The target is a DUF3024 domain-containing protein from Vibrionales.

Target sequence: MSVTQIATNRLYKEVEELCTKRNTNVPVELGKCLYVPLETGVELHKASYLLDSRHSEYTSPVAQILFDEGQQHWLFFIARFDGENYYWEPYATLTQSAHLEDILHEIEHDPAGCFW

Starting minibinder sequence: NLTERDYVMIALHMNDPHLSNKIKRKFRKMAREAGLGKYEPEIDKIAKEKKTAMEKLEEILKLIKEFLQ

Computed backbone of the complex, before any changes:
């Protein structure tokens, strides 16, 4: 098992724990946390309940975390919307970290209200 | 008939930056139909604040409770 595979498996476990914690403890009005595994990263999404009979749930991107194998650290991106498409922008407050826990803490606490 | 939660969800979603403009416009239309029209400036102001989502929810809930009195 490679270093990248070990790091990625750790990421999946810790993101699953973050999503479970949020979905258990945070009011449904603020949306549920979902994630999509990537080869060497994850995408976090927010699932919102819409009061439209055609939509029981709407998902939108929130954050992306990637493992940079060359630098052996984590890259952190926030979802932005340009009026038509979502795109990933480096998270200016913490663009990268050797410590995954710093990135997850920032997402969980969301001090500027920009993820959730 | 809409519940308190329904009003809160409408107010939160009409300015949610993660939702498409089409969906936000639908929620704004729902807000007007539900009688929240005069509260839209305050709802919009709360959405722009640099606060946690939980803090904004608490402000919206207070506003909705006032509306439902």
């Amino acid at each position: 098992m490679s270093v990248t595979q070990i790091a990625t498996n750790r990421l999946y476990k810790e993101v699953e724990e973050l999503c479970t914690k949020r979905n258990t403890n945070v009011p449904v009005e603020l949306g549920k946390c979902l994630y999509v595994p990537l080869e060497t990263g994850v995408e976090l999404h927010k699932a919102s309940y819409l009061l439209d009979s055609r939509h029981s749930e709407y998902t939108s991107p929130v954050a992306q975390i990637l493992f940079d194998e060359g630098q052996q650290h984590w890259l952190f991106f926030i979802a932005r919307f340009d009026g038509e498409n979502y795109y990933w922008e480096p998270y200016a407050t913490l663009t990268q970290s050797a410590h995954l826990e710093d990135i997850l803490h920032e997402i969980e606490h969301d001090p500027a209200g920009c993820f959730w | 008939n809409l519940t308190e939660r329904d009003y809160v969800m409408i107010a939160l979603h009409m300015n949610d930056p993660h939702l498409s403009n089409k969906i936000k416009r639908k929620f704004r239309k729902m807000a007007r139909e539900a009688g929240l029209g005069k509260y839209e400036p305050e709802i919009d102001k709360i959405a722009k604040e640099k606060k946690t989502a939980m803090e904004k929810l608490e402000e919206i809930l207070k506003l909705i409770k006032e509306f439902l009195q």

Nothing here was measured in a lab: every structure and every outcome is a computed prediction.

If you try Phe27Tyr and Thr52Ile in the starting binder, what outcome for binding do you anticipate? A large predicted decline. In the starting design, binder Phe27 rests against target Leu50 and binder Thr52 against target Pro111. The mutant cannot be placed reliably on the target. A hydroxyl beside Leu50 or a bulkier group beside Pro111 might be responsible, but the two cannot be separated. The starting design remains the parent, the best design so far, from which the next mutant is made.

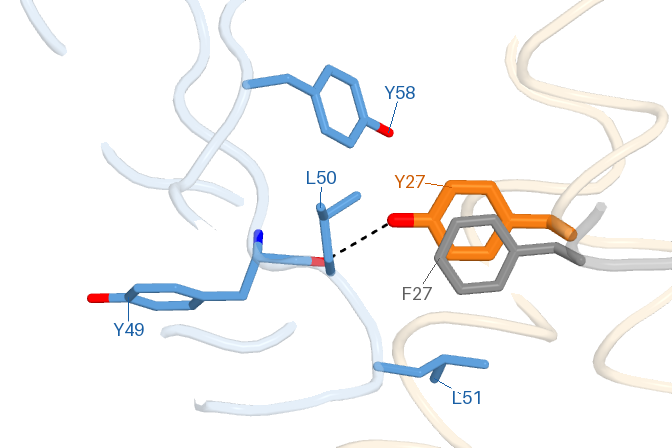
Phe27Tyr near target Tyr49, Leu50, Leu51 and Tyr58, with the old side chain gray, the new one orange and the target's residues blue. The close-ups each come from a single predicted structure, whose polar contacts are dashed; the text counts only contacts that most of the models share.

Is the mutant with His18Tyr and Ser20Ile worth pursuing? No, it is predicted to bind far worse. Binder His18, in a loop, lies against target Phe115 and hydrogen-bonds to its backbone, while its own backbone bonds to target Ser60 and Tyr86. Binder Ser20 only grazes the target. No dependable bound arrangement emerges for the mutant. Tyrosine may be too large for the histidine's site, though Ile20 could also contribute.

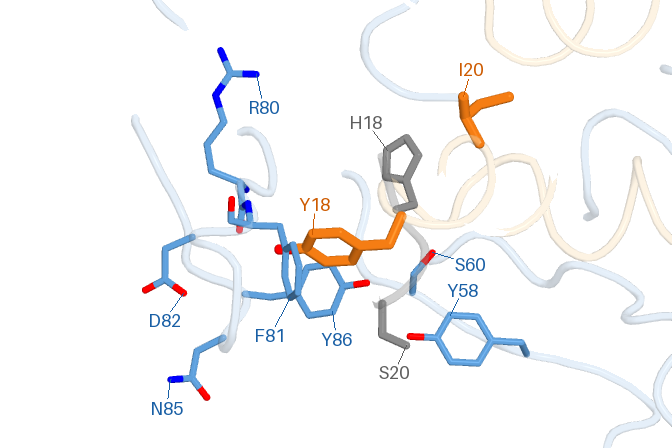
His18Tyr and Ser20Ile overlaid on the parent's pose, near target Tyr58, Ser60, Phe81 and Tyr86.

True or false: the mutant with Pro17Lys and Lys56Arg is predicted to bind less tightly than the parent? False; it is predicted to bind more tightly. Binder Pro17 only brushes target Phe81, whereas Lys17 lies against target Cys114 and hydrogen-bonds to the backbones of Gly113 and Cys114. In binder helix 4, Lys56 hardly reaches the target, but Arg56 bonds to the backbone of target Trp116. Both long donors seem to suit the backbone oxygens of the target's C-terminal tail. They share the credit, and both are carried forward.

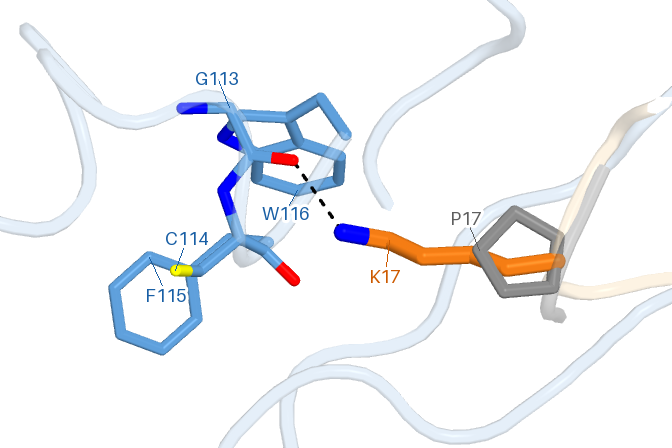
Pro17Lys beside target Gly113, Cys114, Phe115 and Trp116.

Is Leu19Ile with Lys51Thr favourable or unfavourable for binding? Strongly unfavourable, by prediction. Binder Leu19 touches target Leu50 and Tyr58, but Ile19 keeps only Tyr58. Binder Lys51 shares a backbone-to-backbone hydrogen bond with target Gly113, which Thr51 trades for contact with target Ala112. Binder His13 also loses its bond to the backbone of target Tyr49. Both new side chains branch close to the main chain, which may distort their loops.

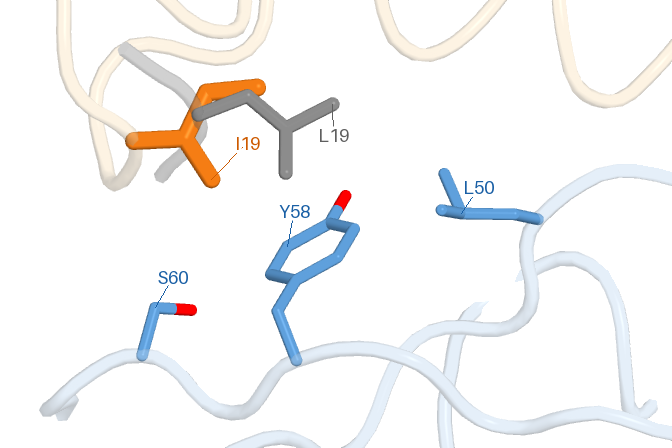
Leu19Ile with target Leu50, Tyr58 and Ser60.

If Lys17Ile and Lys51Trp are made, does binding suffer? Yes, predicted binding suffers. Binder Ile17 still touches target Cys114, but its hydrocarbon side chain cannot reproduce the lysine's hydrogen bonds to the tail. Binder Trp51 loses the backbone bond to target Gly113, and neighbouring binder Thr52 leaves target Pro111. A looser hold on the tail is a plausible cause.

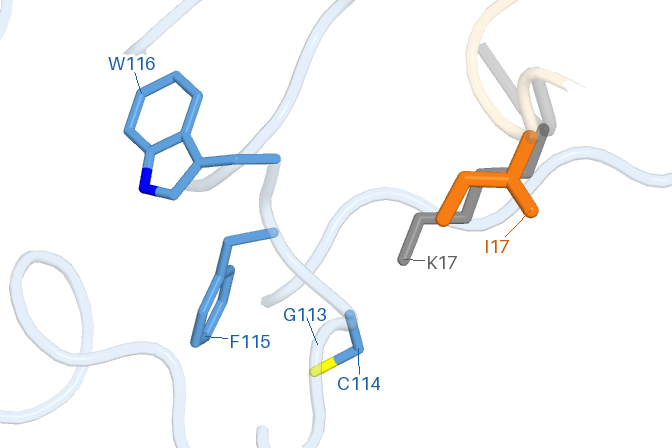
Lys17Ile beside the target stretch from Gly113 to Trp116.

How should the mutant with His18Ile and Lys50Trp be ranked against the parent? Far below it in predicted binding. Binder His18 sits against target Lys46 and hydrogen-bonds to target Ser60 and the Phe115 backbone, while binder Lys50 merely skims target Pro111 and Ala112. The mutant's position on the target is uncertain. Removing the polar ring is the likelier cause, but the bulky tryptophan cannot be excluded.

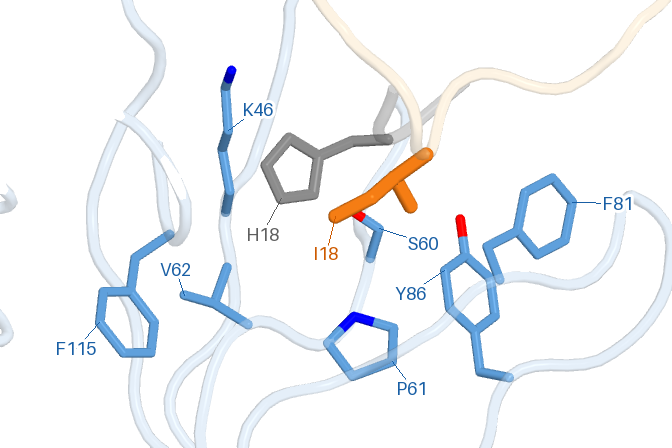
His18Ile overlaid on the parent's pose, among target residues including Lys46, Ser60, Tyr86 and Phe115.

What do you expect for binding if you try Lys17Pro with Ala53Ser? A predicted decline. Restoring proline to the binder loop removes the lysine's bonds to target Gly113 and Cys114, and binder His18 loses its bond to target Ser60, although binder Arg56 gains one to Gly113. In binder helix 4, Ser53 touches target Leu30 and Trp116 just as alanine does, but its hydroxyl may be a poor match for these hydrophobic neighbours.

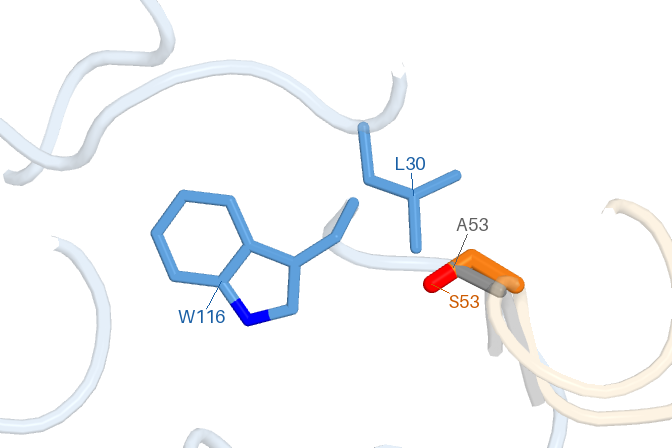
Ala53Ser with target Leu30 and Trp116.

Is a mutant carrying Phe27Trp and Arg56Glu worth pursuing? No, its computed binding is far worse. In binder helix 2, Phe27 contacts target Leu50 and Leu51, whereas the larger Trp27 keeps only Leu51. Binder Glu56 cannot donate the arginine's hydrogen bond to target Trp116 and finds no lasting partner. The bonds from binder His13 to target Tyr49 and binder His18 to target Ser60 also go, suggesting a wider disturbance.

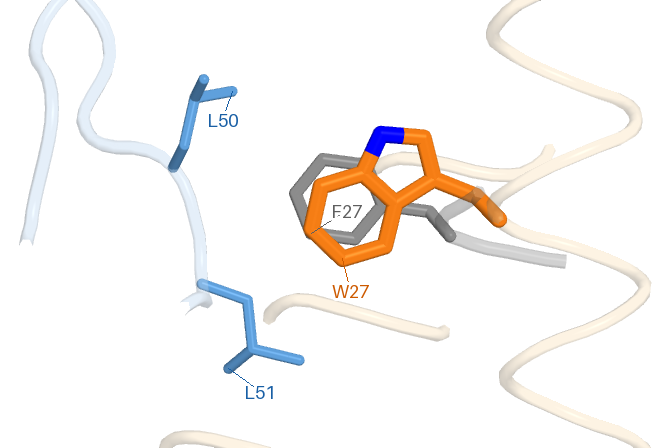
Phe27Trp with target Leu50 and Leu51.

True or false: Asp44Glu with Glu49Ala gives weaker predicted binding than the parent? False; predicted binding is tighter. Position 44, in binder helix 3, has no stable contact with the target in either form, and loop position 49 goes from none to a faint touch on target Ala112. Elsewhere, binder Lys26 gains a salt bridge with target Asp52. The local contacts do not explain the result, though shedding a negative charge might help against an acidic target. This mutant becomes the parent.

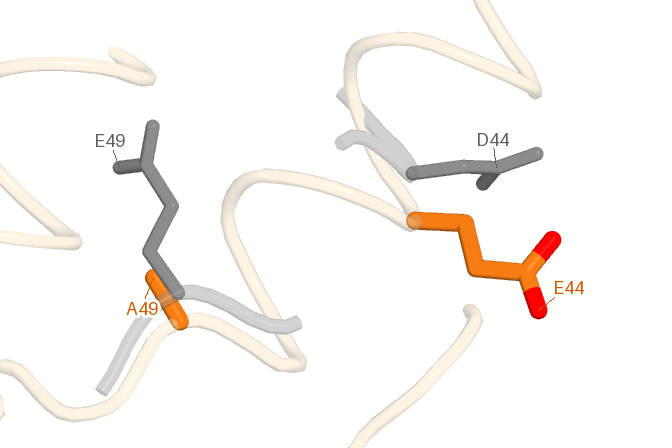
Glu49Ala and Asp44Glu, with no target residue near enough to be drawn.

Are Leu12Asn and Asn21Tyr together favourable or unfavourable? Very unfavourable for modelled binding. Leu12, in binder helix 1, lies against target Glu29, and Asn12 replaces that packing with a hydrogen bond to the Glu29 backbone. Binder position 21 scarcely meets target Gly83 before or after, and binder Phe27 loses target Leu51. The new bond may not repay the lost nonpolar contact.

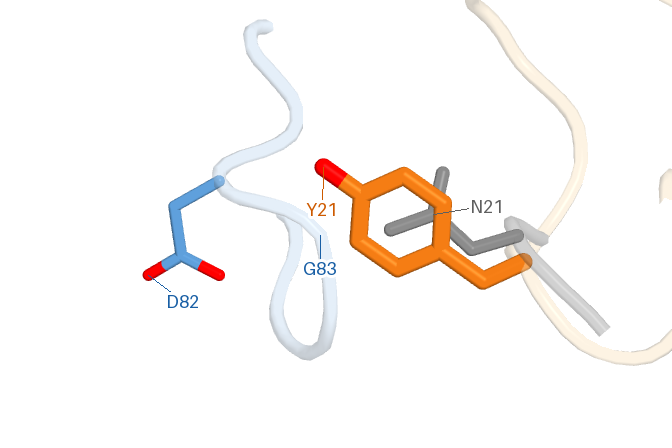
Asn21Tyr near target Asp82 and Gly83.

Does binding suffer if Leu12Ser and Ser20Ala are made? Yes, it is predicted to suffer badly. The mutant has no trustworthy placement, so its contacts cannot be read. Serine is probably too small and polar to replace binder Leu12 against target Glu29. Binder Ser20 makes only glancing contact with target Tyr58 and Phe81, but it could help to shape its own loop.

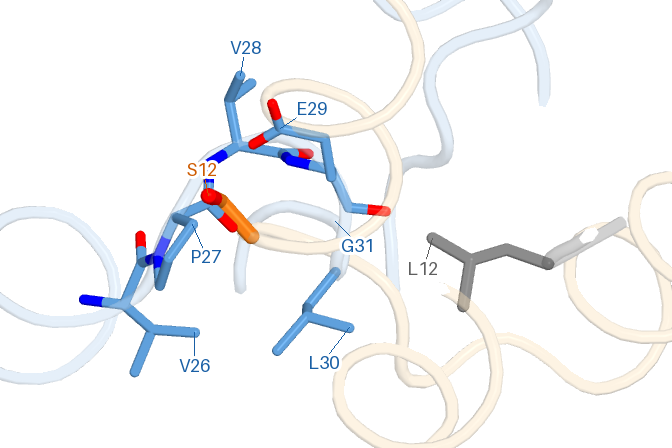
Leu12Ser overlaid on the parent's pose, beside the target stretch from Val26 to Gly31.

Where does the mutant with Ile10Leu and Ala49Ile rank against the parent? Far below it in computed binding. Binder Leu10 touches target Leu51, as Ile10 does, and binder Ile49 gives up only a marginal contact with target Ala112, so the changed sites explain little. Farther off, binder His13 switches its hydrogen bond from target Tyr49 to Ser48, binder Lys17 loses its bond to target Cys114, and binder His18 leaves target Lys46. The binder may be seated differently.

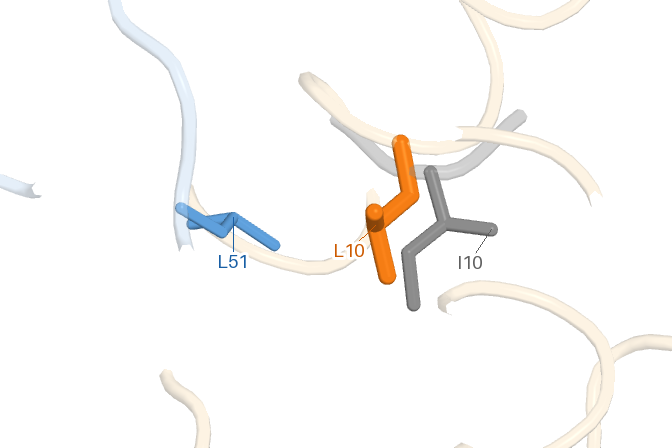
Ile10Leu beside target Leu51.

If you try Leu19Val with Ala53Phe, what outcome do you anticipate? A steep decline in predicted binding. Binder Val19 retains the contact with target Tyr58. Binder Ala53 fits against target Leu30 and Trp116, whereas Phe53 meets Val26 and Trp116. Binder Met54 loses target Pro27, and binder His13 loses its bond to target Tyr49. The large ring may force the interface to shift, although the shorter valine could share the blame.

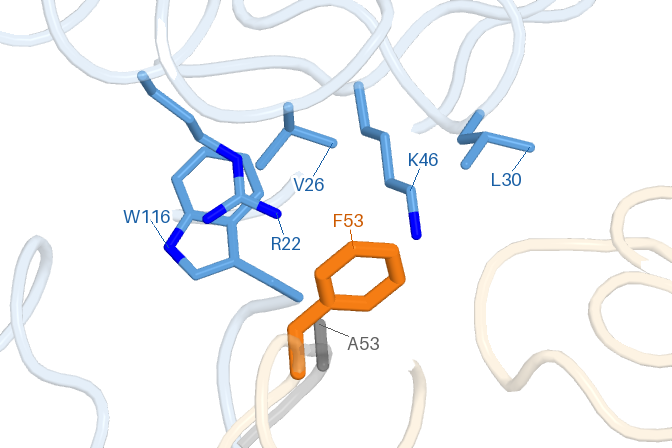
Ala53Phe among target Arg22, Val26, Leu30, Lys46 and Trp116.

Is the combination of His18Arg and Lys51Tyr worth pursuing? No, it is expected to bind much worse. Binder Arg18 keeps the bond to target Phe115 and reaches Trp116, but it loses target Ser60 and brings a positive charge close to target Lys46. Binder Tyr51 lacks the backbone bond to target Gly113, and binder His13 and Lys17 lose their bonds to the target backbone. Repulsion and these losses plausibly outweigh the added contacts.

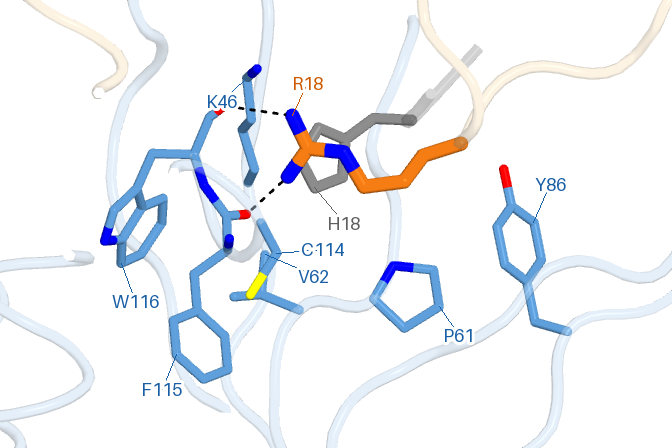
His18Arg with target residues including Lys46, Tyr86, Phe115 and Trp116.

True or false: the mutant with Met9Ile and Ile23Leu is modelled as binding less tightly than the parent? False; modelled binding is tighter. In binder helix 1, Ile9 keeps the methionine's contacts with target Glu29 and Leu51. In binder helix 2, Leu23 keeps target Tyr58 and adds Leu50. Fuller coverage of this hydrophobic patch may explain the gain, even though binder His18 loses its backbone bond to target Tyr86. Neither change is tested alone, and both enter the parent.

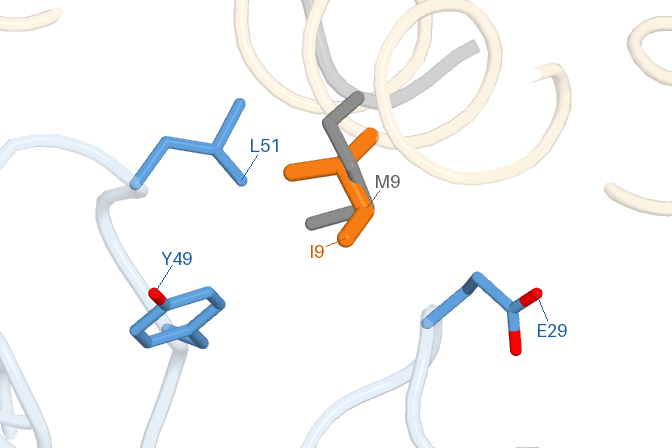
Met9Ile with target Glu29, Tyr49 and Leu51.

Is Leu12Lys with Ser20Leu favourable or unfavourable? Highly unfavourable for predicted binding. A lysine at binder position 12 could in principle pair with target Glu29, but no reliable complex emerges. The leucine's nonpolar packing may matter more than an opposite charge, or binder Leu20 may crowd target Tyr58 and Phe81, which serine only brushes. The parent stands.

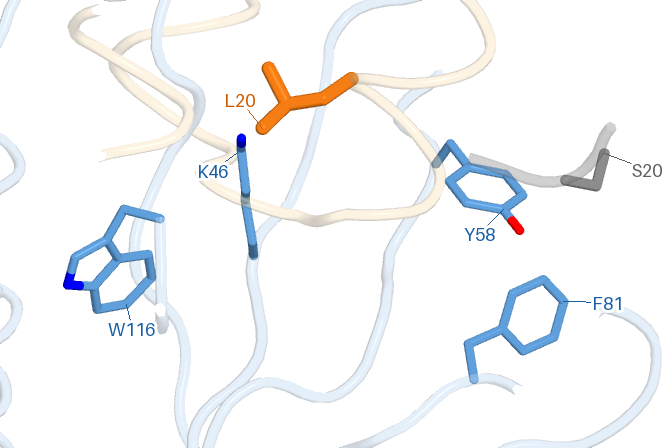
Ser20Leu overlaid on the parent's pose, with target Lys46, Tyr58, Phe81 and Trp116.

The best design overall carries Met9Ile, Pro17Lys, Ile23Leu, Asp44Glu, Glu49Ala and Lys56Arg. It is predicted to bind far better than the start, and its interface is modelled with confidence.

Final sequence: NLTERDYVIIALHMNDKHLSNKLKRKFRKMAREAGLGKYEPEIEKIAKAKKTAMERLEEILKLIKEFLQ

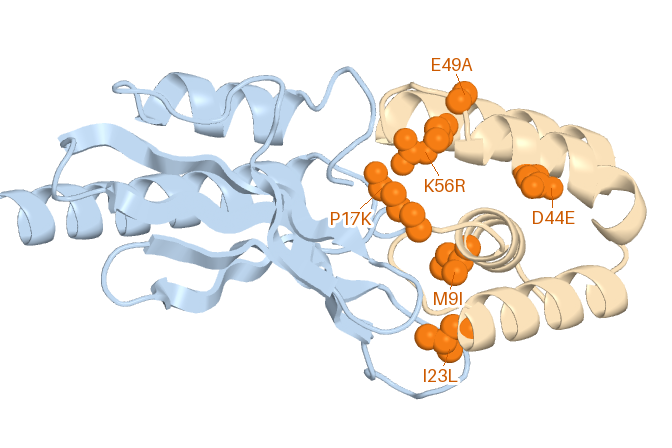
The final complex, with the target pale blue, the binder pale orange and the side chains that differ from the start as orange spheres.

Against this target, the predictions favor hydrogen-bond donors aimed at the backbone of the C-terminal tail: binder Lys17 for target Gly113 and Cys114, binder His18 for target Phe115, and binder Arg56 for target Trp116. His18 also engages target Lys46 and Ser60. Binder His13 bonds to the backbone of target Tyr49, and every mutant seen to lose that bond ranks far lower. Salt bridges join binder Arg5 to target Glu29 and binder Asp16 to target Lys46.

The predictions also favor closely fitted nonpolar side chains. Binder Ile9, Ile10, Leu19, Leu23 and Phe27 cover the target patch of Leu50, Leu51 and Tyr58. Binder Leu12, a small Ala53, Met54 and Leu57 meet the target loop bearing Pro27, Glu29 and Leu30, while binder Thr52 rests on target Pro111.

Because every mutant pairs two changes, advice on any single position is an inference. With that caution, the predictions favor keeping binder His18, Ser20 and Lys51, and avoiding polar residues at binder position 12, branching near the backbone at 19, larger rings at 27, added bulk or polarity at 53, and a negative charge at 56.